Scientist: The target is a DUF1652 domain-containing protein from Pseudomonas.

Target sequence: MISDLEIKHVLETAFLPDRCACSLDPYGSITVQIYDQRSGKLLLTVAGISRVEVASSRSIANLVGQIREEIRLREIVDVRNSGARQK

Starting binder: GRRRRYRRVMILEIDIGGRSASFEVFVDDDGNVEARPIDPDNPPAPEAAPLVQELIREAAAALRRWPPNPDRRVSYNFPAAQ

Folding the sequences together gives this model.
């Protein structure tokens, strides 16, 4: 079974070059925070991740894909706002 | 379509330059998505409205592809306008 340290390591390496900070509550949920590689600013926080979502390699891969989609959605929204003001 | 069963999908938070606004996101049986401010006495800043609308639209698309996680809370951080 995957330990908390292994879960933390996998998640924190999954979003490189952006930095990921992963916090695990021993009795509860997992929180992932994504920081922009260039600016160091916080982009996204995902809290309330259940232990079921990290119970296997497949579960972790699905979770990473979901978070990457959230990062992509954030970037699309940010670009659209910047693009609207490019003129 | 008259029957309404809303499921709370997630808590969505929008932070723009340190100013945050939080919303409960709901989906009904027809697939309609609605976001309601958690604190109606502290409405979101006007510049947050287009971001919220776009994020809610994308959340609906994501729900069709990925099962919702009702315990999930997602906070999006954007820089302040110059």
């Amino acid at each position: 079974m995957i330990s908390d340290l292994e879960i933390k390591h996998v998640l924190e390496t999954a979003f490189l070059p952006d930095r990921c900070a992963c916090s695990l509550d021993p009795y509860g949920s997992i929180t992932v925070q994504i920081y922009d590689q260039r600016s160091g600013k916080l982009l996204l926080t995902v809290a309330g991740i259940s232990r079921v979502e990290v119970a296997s390699s497949r579960s972790i891969a699905n979770l990473v894909g979901q978070i990457r989609e959230e990062i992509r959605l954030r970037e699309i929204v940010d670009v659209r706002n910047s693009g609207a003001r490019q003129k | 379509g008259r029957r309404r069963r809303y499921r709370r999908v997630m808590i969505l938070e929008i932070d723009i330059g340190g100013r945050s606004a939080s919303f409960e996101v709901f989906v009904d049986d027809d697939g309609n998505v609605e976001a309601r401010p958690i604190d109606p006495d502290n409405p979101p800043a006007p510049e947050a409205a287009p971001l919220v609308q776009e994020l809610i639209r994308e959340a609906a698309a994501a729900l069709r592809r990925w099962p919702p996680n009702p315990d999930r809370r997602v906070s999006y951080n954007f820089p302040a306008a110059q």

Colleague: Nothing here is measured in a lab: the structures are computed, and each effect is judged by a prediction model's score for the interface.

Scientist: What do the binder mutations R73Q and S75A do?

Colleague: They are predicted to weaken binding, so the starting design remains the reference. Both sit in the binder's fourth strand, which pairs with a target strand. Their backbone hydrogen bonds to target A47 and T45 survive, and binder P79 gains a contact with target K41, so the contacts don't explain the loss.

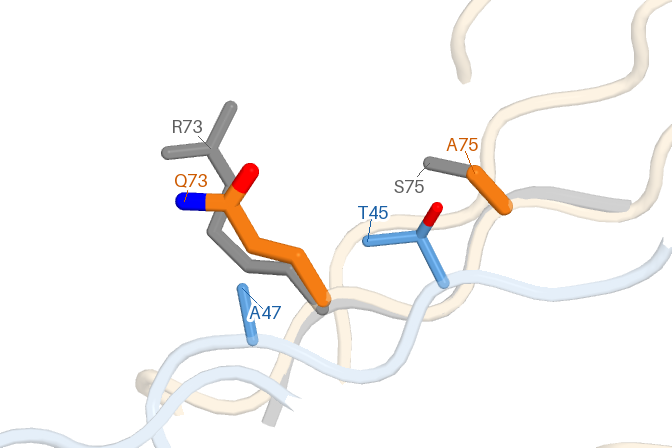
R73Q and S75A beside target T45 and A47, with old side chains gray, new ones orange and target residues blue. Only one of the repeated predictions is pictured each time, with dashes for its possible hydrogen bonds; a bond that most other predictions lack is treated as absent in the text.

Scientist: And S75G with N77V, in that same strand?

Colleague: Predicted affinity is about the same, and the reference stays. Glycine keeps the backbone hydrogen bond to target T45. Valine, like asparagine, lies against target L42 and L43 and bonds through its backbone to L43 and R74. Such bonds need no particular side chain, which may explain the tolerance.

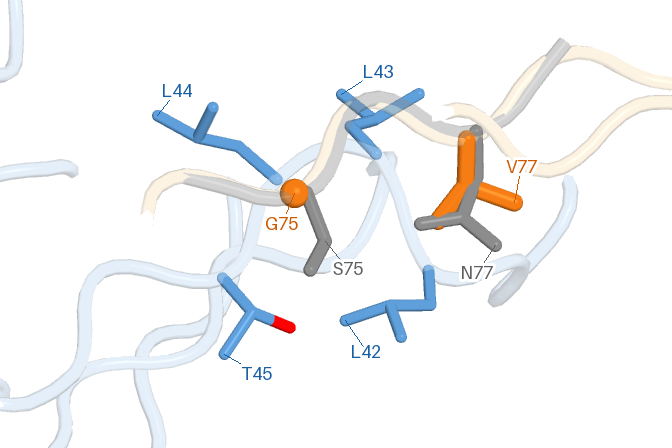
N77V and S75G with target L42, L43, L44 and T45.

Scientist: What about A45P, L51I and S75R together?

Colleague: The modelled interface improves, and this mutant becomes the reference. In the binder's helix, I51 keeps leucine's contact with target V77 and also reaches N81. R75 retains the backbone bond to target T45, while loop position 45 has no steady target contact before or after. Binder A81 also meets target R85. The branched isoleucine may fit the target helix better, but no single mutation can take the credit.

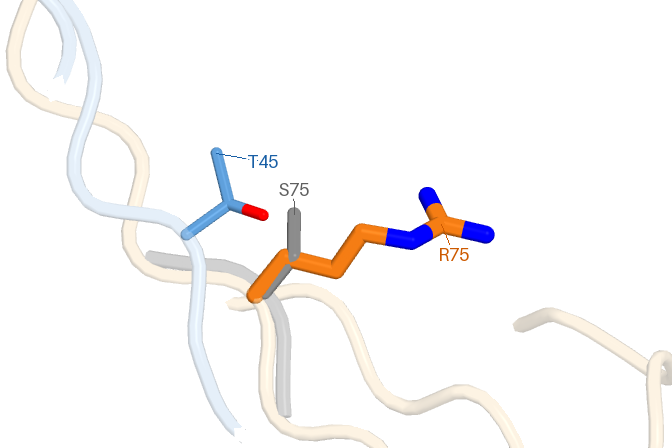
S75R next to target T45.

Scientist: How does a mutant with L55E and P79V fare?

Colleague: It is predicted to bind much more weakly, and both mutations are dropped. Helix position 55 still rests on target V77, but now presses a charged carboxylate against a hydrophobic side chain, the likeliest cost. In the binder's tail, position 79 merely trades glancing contacts with target R74, D78 and R85 for one with K41.

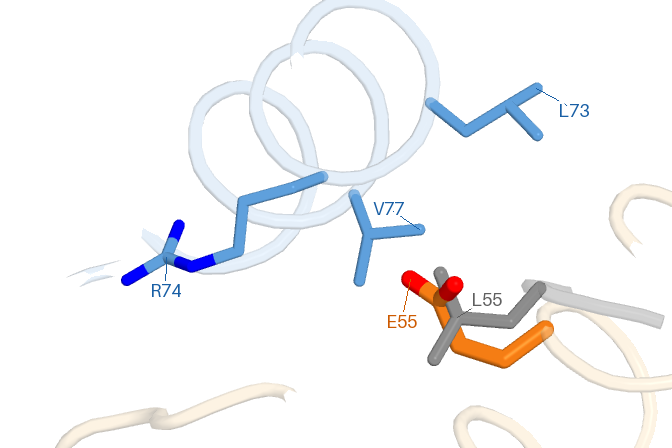
L55E with target L73, R74 and V77.

Scientist: Suppose we combine E58K, N69D and F78Y.

Colleague: That mutant is inferior by the score, so the reference holds. Helix residue E58 forms a salt bridge with target R80, whereas lysine touches target L73 and brings a positive charge near R80. Loop residue N69 hydrogen-bonds to the backbone of target G48, whereas aspartate loses that bond and sits near the negative target E53. Y78 keeps phenylalanine's contacts with target R74, V77 and D78, so the two repulsions are the more obvious suspects.

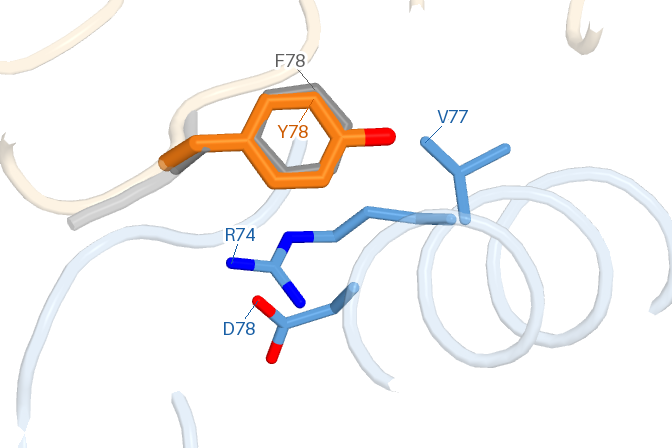
F78Y with target R74, V77 and D78.

Scientist: What happens with W66T, R73F and Y76H?

Colleague: The modelled interface deteriorates, and none is kept. In the binder loop, tryptophan covers target Q66 and E70, but threonine reaches only Q66. In the strand, F73 adds packing on target A47, while H76 still hydrogen-bonds to target E70 but leaves R74. The binder's helix also loses ground: I51 leaves target N81, L55 shifts from target V77 to L73, and E58 loses its salt bridge. That disturbance may matter more than any local change.

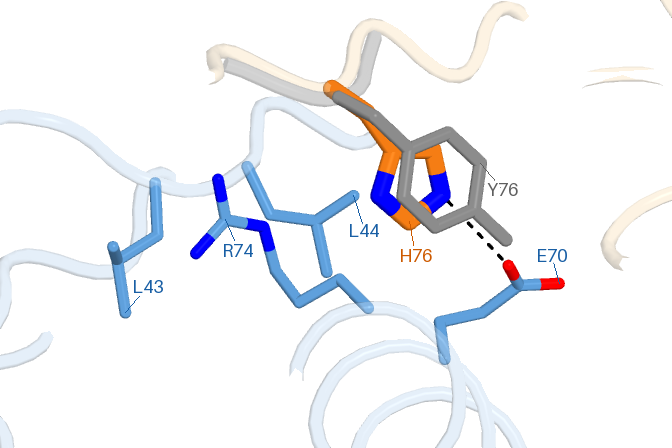
Y76H with target L43, L44, E70 and R74.

Scientist: And R73Q paired with R75H?

Colleague: Predicted affinity is far lower, so the reference is unchanged. The backbone bonds to target A47 and T45 persist, and histidine even packs against T45, but binder I51 loses target V77 and binder A81 loses target R85. Removing two arginines might upset the charge balance, though the contacts don't account for so large a drop.

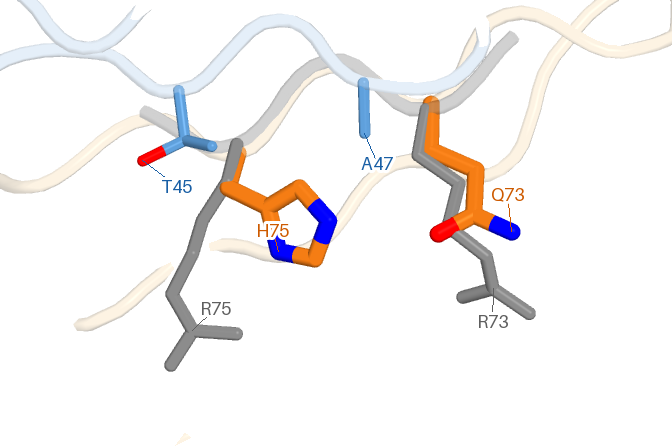
R75H and R73Q with target T45 and A47.

Scientist: What do I16V and E47A do?

Colleague: The score hardly moves, and neither is carried forward. Position 16, in the binder's first strand, goes from no steady contact to just brushing target R85. Helix position 47 has no lasting contact either way. Both seem too peripheral to matter.

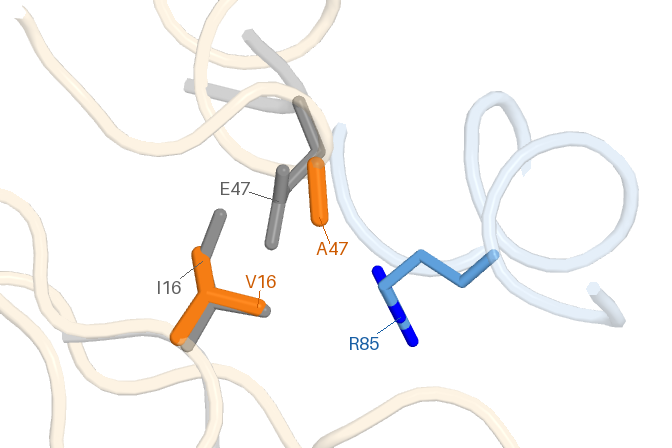
I16V and E47A, with target R85.

Scientist: How about N69T, R75F and F78W?

Colleague: They are predicted to weaken binding sharply, and are discarded. In the reference, N69 bonds to target G48, R75 pairs with target T45, and F78 lies against target R74, V77 and D78. The mutant cannot be placed reliably, so its contacts are unknown. Tryptophan might be too bulky for that site, but any of the three could be responsible.

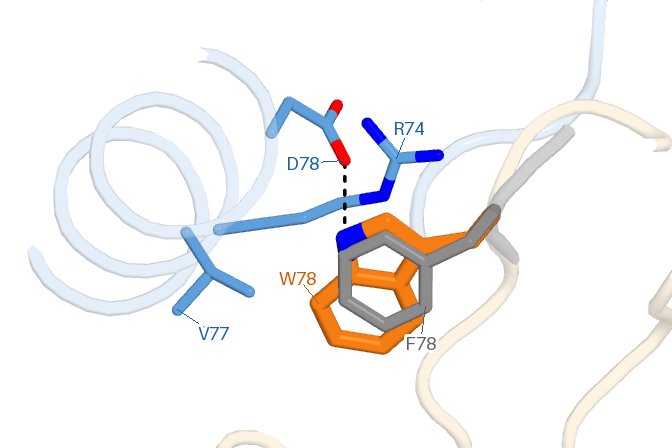
F78W with target R74, V77 and D78.

Scientist: What comes of A59M with W66N?

Colleague: This mutant is predicted to bind more tightly and becomes the reference. Helix position 59 only grazes target L73 with either residue. At loop position 66, tryptophan's packing on target Q66 and E70 gives way to hydrogen bonds with target N62 and Q66. Binder V74 now touches target E70, while binder Y76 loses its hydrogen bond to it. A small amide plausibly suits this polar patch better than a large ring, though the two mutations aren't tested apart.

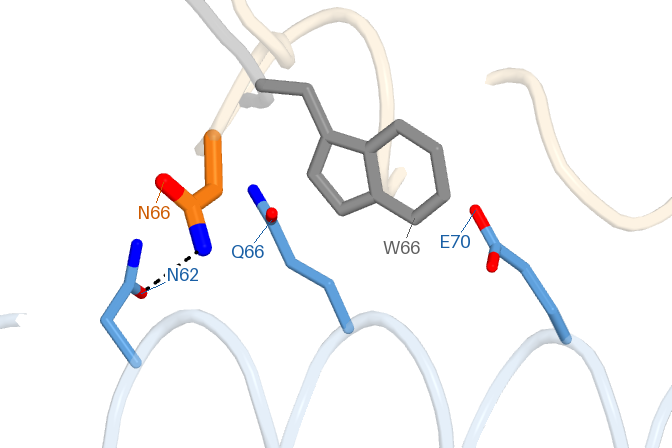
W66N with target N62, Q66 and E70.

Scientist: And if we make E58L, N69K and Y76V?

Colleague: Predicted affinity is essentially unchanged, so the reference stands. L58 gives up the salt bridge to target R80 but packs against target L73 and I76. K69 loses hydrogen bonds to target G48 and E53, yet stays against E53, whose charge is opposite. V76 keeps target L44 and R74 but not E70. New hydrophobic contact may offset the lost polar bonds.

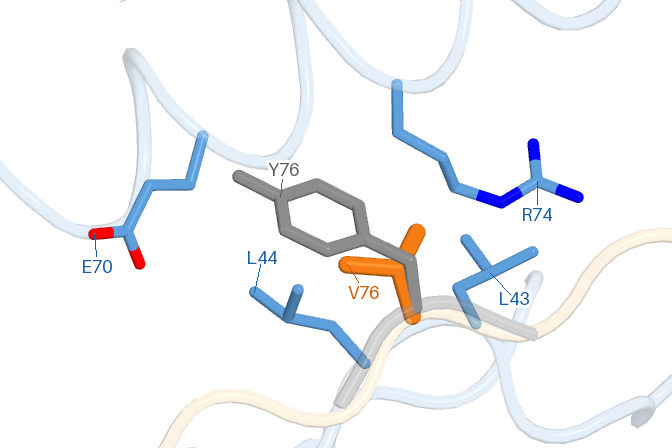
Y76V with target L43, L44, E70 and R74.

Scientist: What about I51H, N66T and R75L?

Colleague: The result is inferior by the score and is set aside. H51 still touches target V77 and N81, though it is more polar than isoleucine. L75 keeps the backbone bond to target T45 and adds packing there. The clearest loss is at 66, where threonine only skims target Q66 and asparagine's hydrogen bonds vanish, perhaps because it lacks the amide and its reach.

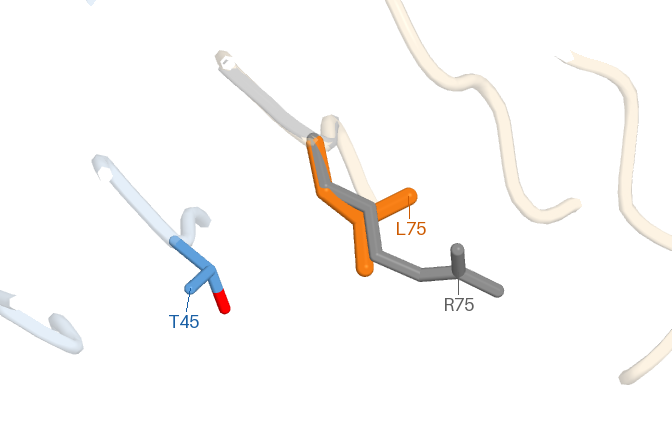
R75L next to target T45.

Scientist: Do V25I and A81P change anything?

Colleague: The modelled interface is about as good as before, and the reference stays. Binder position 25 is in the second strand and 81 is in the tail. Neither holds a steady target contact before or after, which fits the lack of effect.

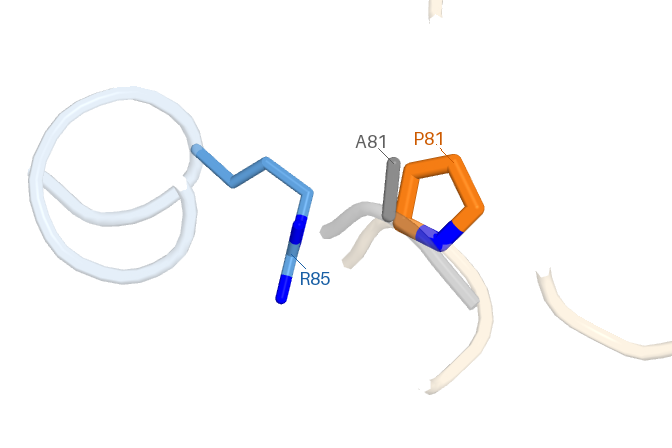
A81P with target R85.

Scientist: How do E54Q, P68E and F78L fare?

Colleague: Predicted affinity is lower, so they aren't kept. In the helix, the neutral Q54 stays on target V77 but loses the salt bridge to R80. Loop position 68 loses a faint contact with target Q66, and neighbouring binder N66 loses hydrogen bonds. L78 touches only target R74, where phenylalanine also spans V77 and D78. Each could contribute.

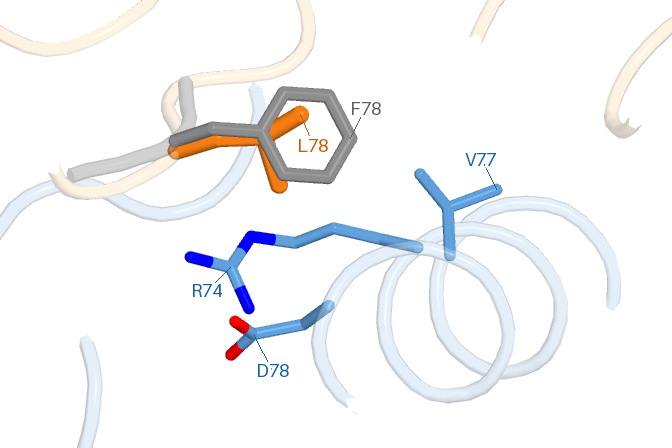
F78L with target R74, V77 and D78.

Scientist: And E54L with V74Q?

Colleague: The modelled interface deteriorates, leaving the reference in place. L54 packs against target V77 and R80 but cannot form the salt bridge. In the strand, Q74 gains a hydrogen bond to target E70 and keeps V46, but loses L44. Binder N66 and R72 also lose hydrogen bonds. The new polar bond apparently doesn't repay these losses.

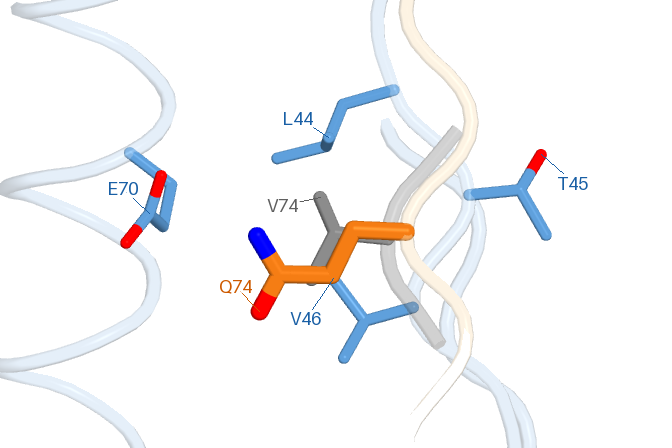
V74Q with target L44, T45, V46 and E70.

Scientist: What do R2L, L55M and F78L give?

Colleague: They are predicted to weaken binding, and are dropped. Position 2, near the binder's N-terminus, makes no steady contact with either residue. M55 keeps target V77 but loses L73, L78 keeps target R74 and D78 but loses V77, and binder V74 and Y76 both come off target L44. Thinner hydrophobic packing is a reasonable explanation.

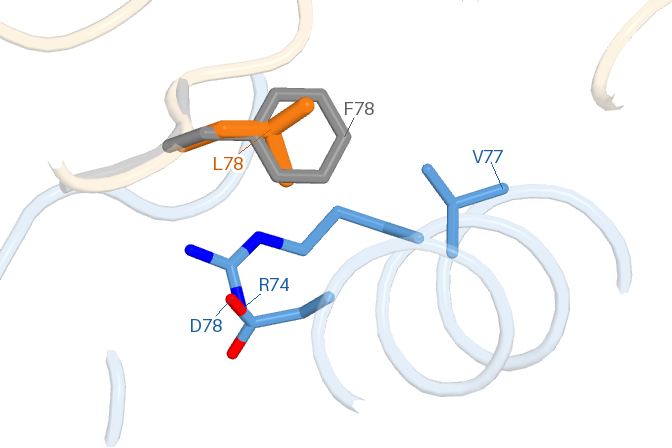
F78L with target R74, V77 and D78.

Scientist: What about R75M and N77M?

Colleague: Predicted affinity is much lower, and the reference is retained. R75 and N77 normally make backbone bonds with target T45, L43 and R74, but this mutant has no dependable placement. Glycine and valine are tolerated here in the starting design, so the contacts offer no simple explanation.

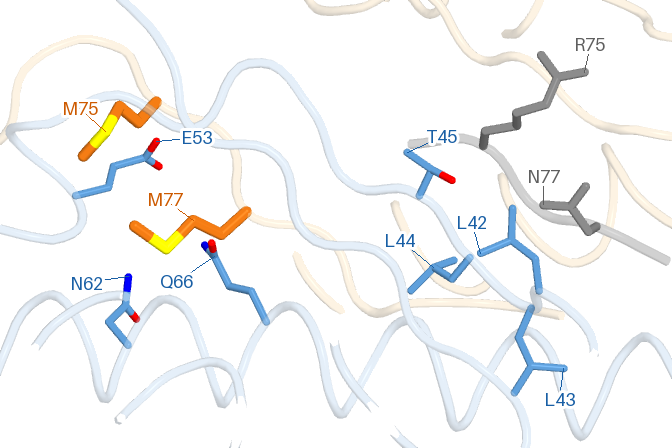
N77M and R75M laid onto the reference's pose, with target L42, L43, L44, T45, E53, N62 and Q66.

Scientist: Which design is best overall?

Colleague: The one carrying A45P, L51I, A59M, W66N and S75R. It is far superior to the start by the score, and its interface is predicted with confidence.

Final binder: GRRRRYRRVMILEIDIGGRSASFEVFVDDDGNVEARPIDPDNPPPPEAAPIVQELIREMAAALRRNPPNPDRRVRYNFPAAQ

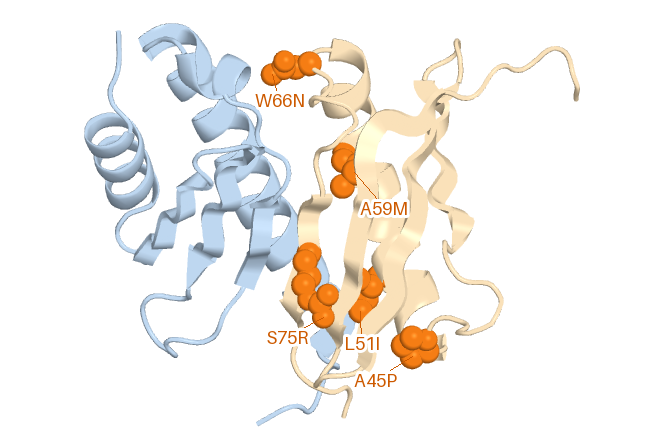
The final complex, with the target pale blue, the binder pale orange and side chains that differ from the start as orange spheres.

Scientist: So what does this target want from a binder?

Colleague: The predictions favor a strand whose positions 73, 75 and 77 pair by backbone with target A47, T45 and L43, with arginine at 73 and 75. Between them, hydrophobic residues at 74 and 76 cover target L44, and phenylalanine at 78 spans target R74, V77 and D78. In the binder's helix, they favor I51 and L55 against target V77, and glutamate at 54 facing target R80. Position 58 may be glutamate or leucine. In the loop, they favor asparagine at 66 for target N62 and Q66, and N69 and R72 toward target E53.

They disfavor a charge at 55, like charges beside target R80 or E53, and replacing F78 or the strand's arginines. Since the mutations all come in groups, these single-position preferences are inferences.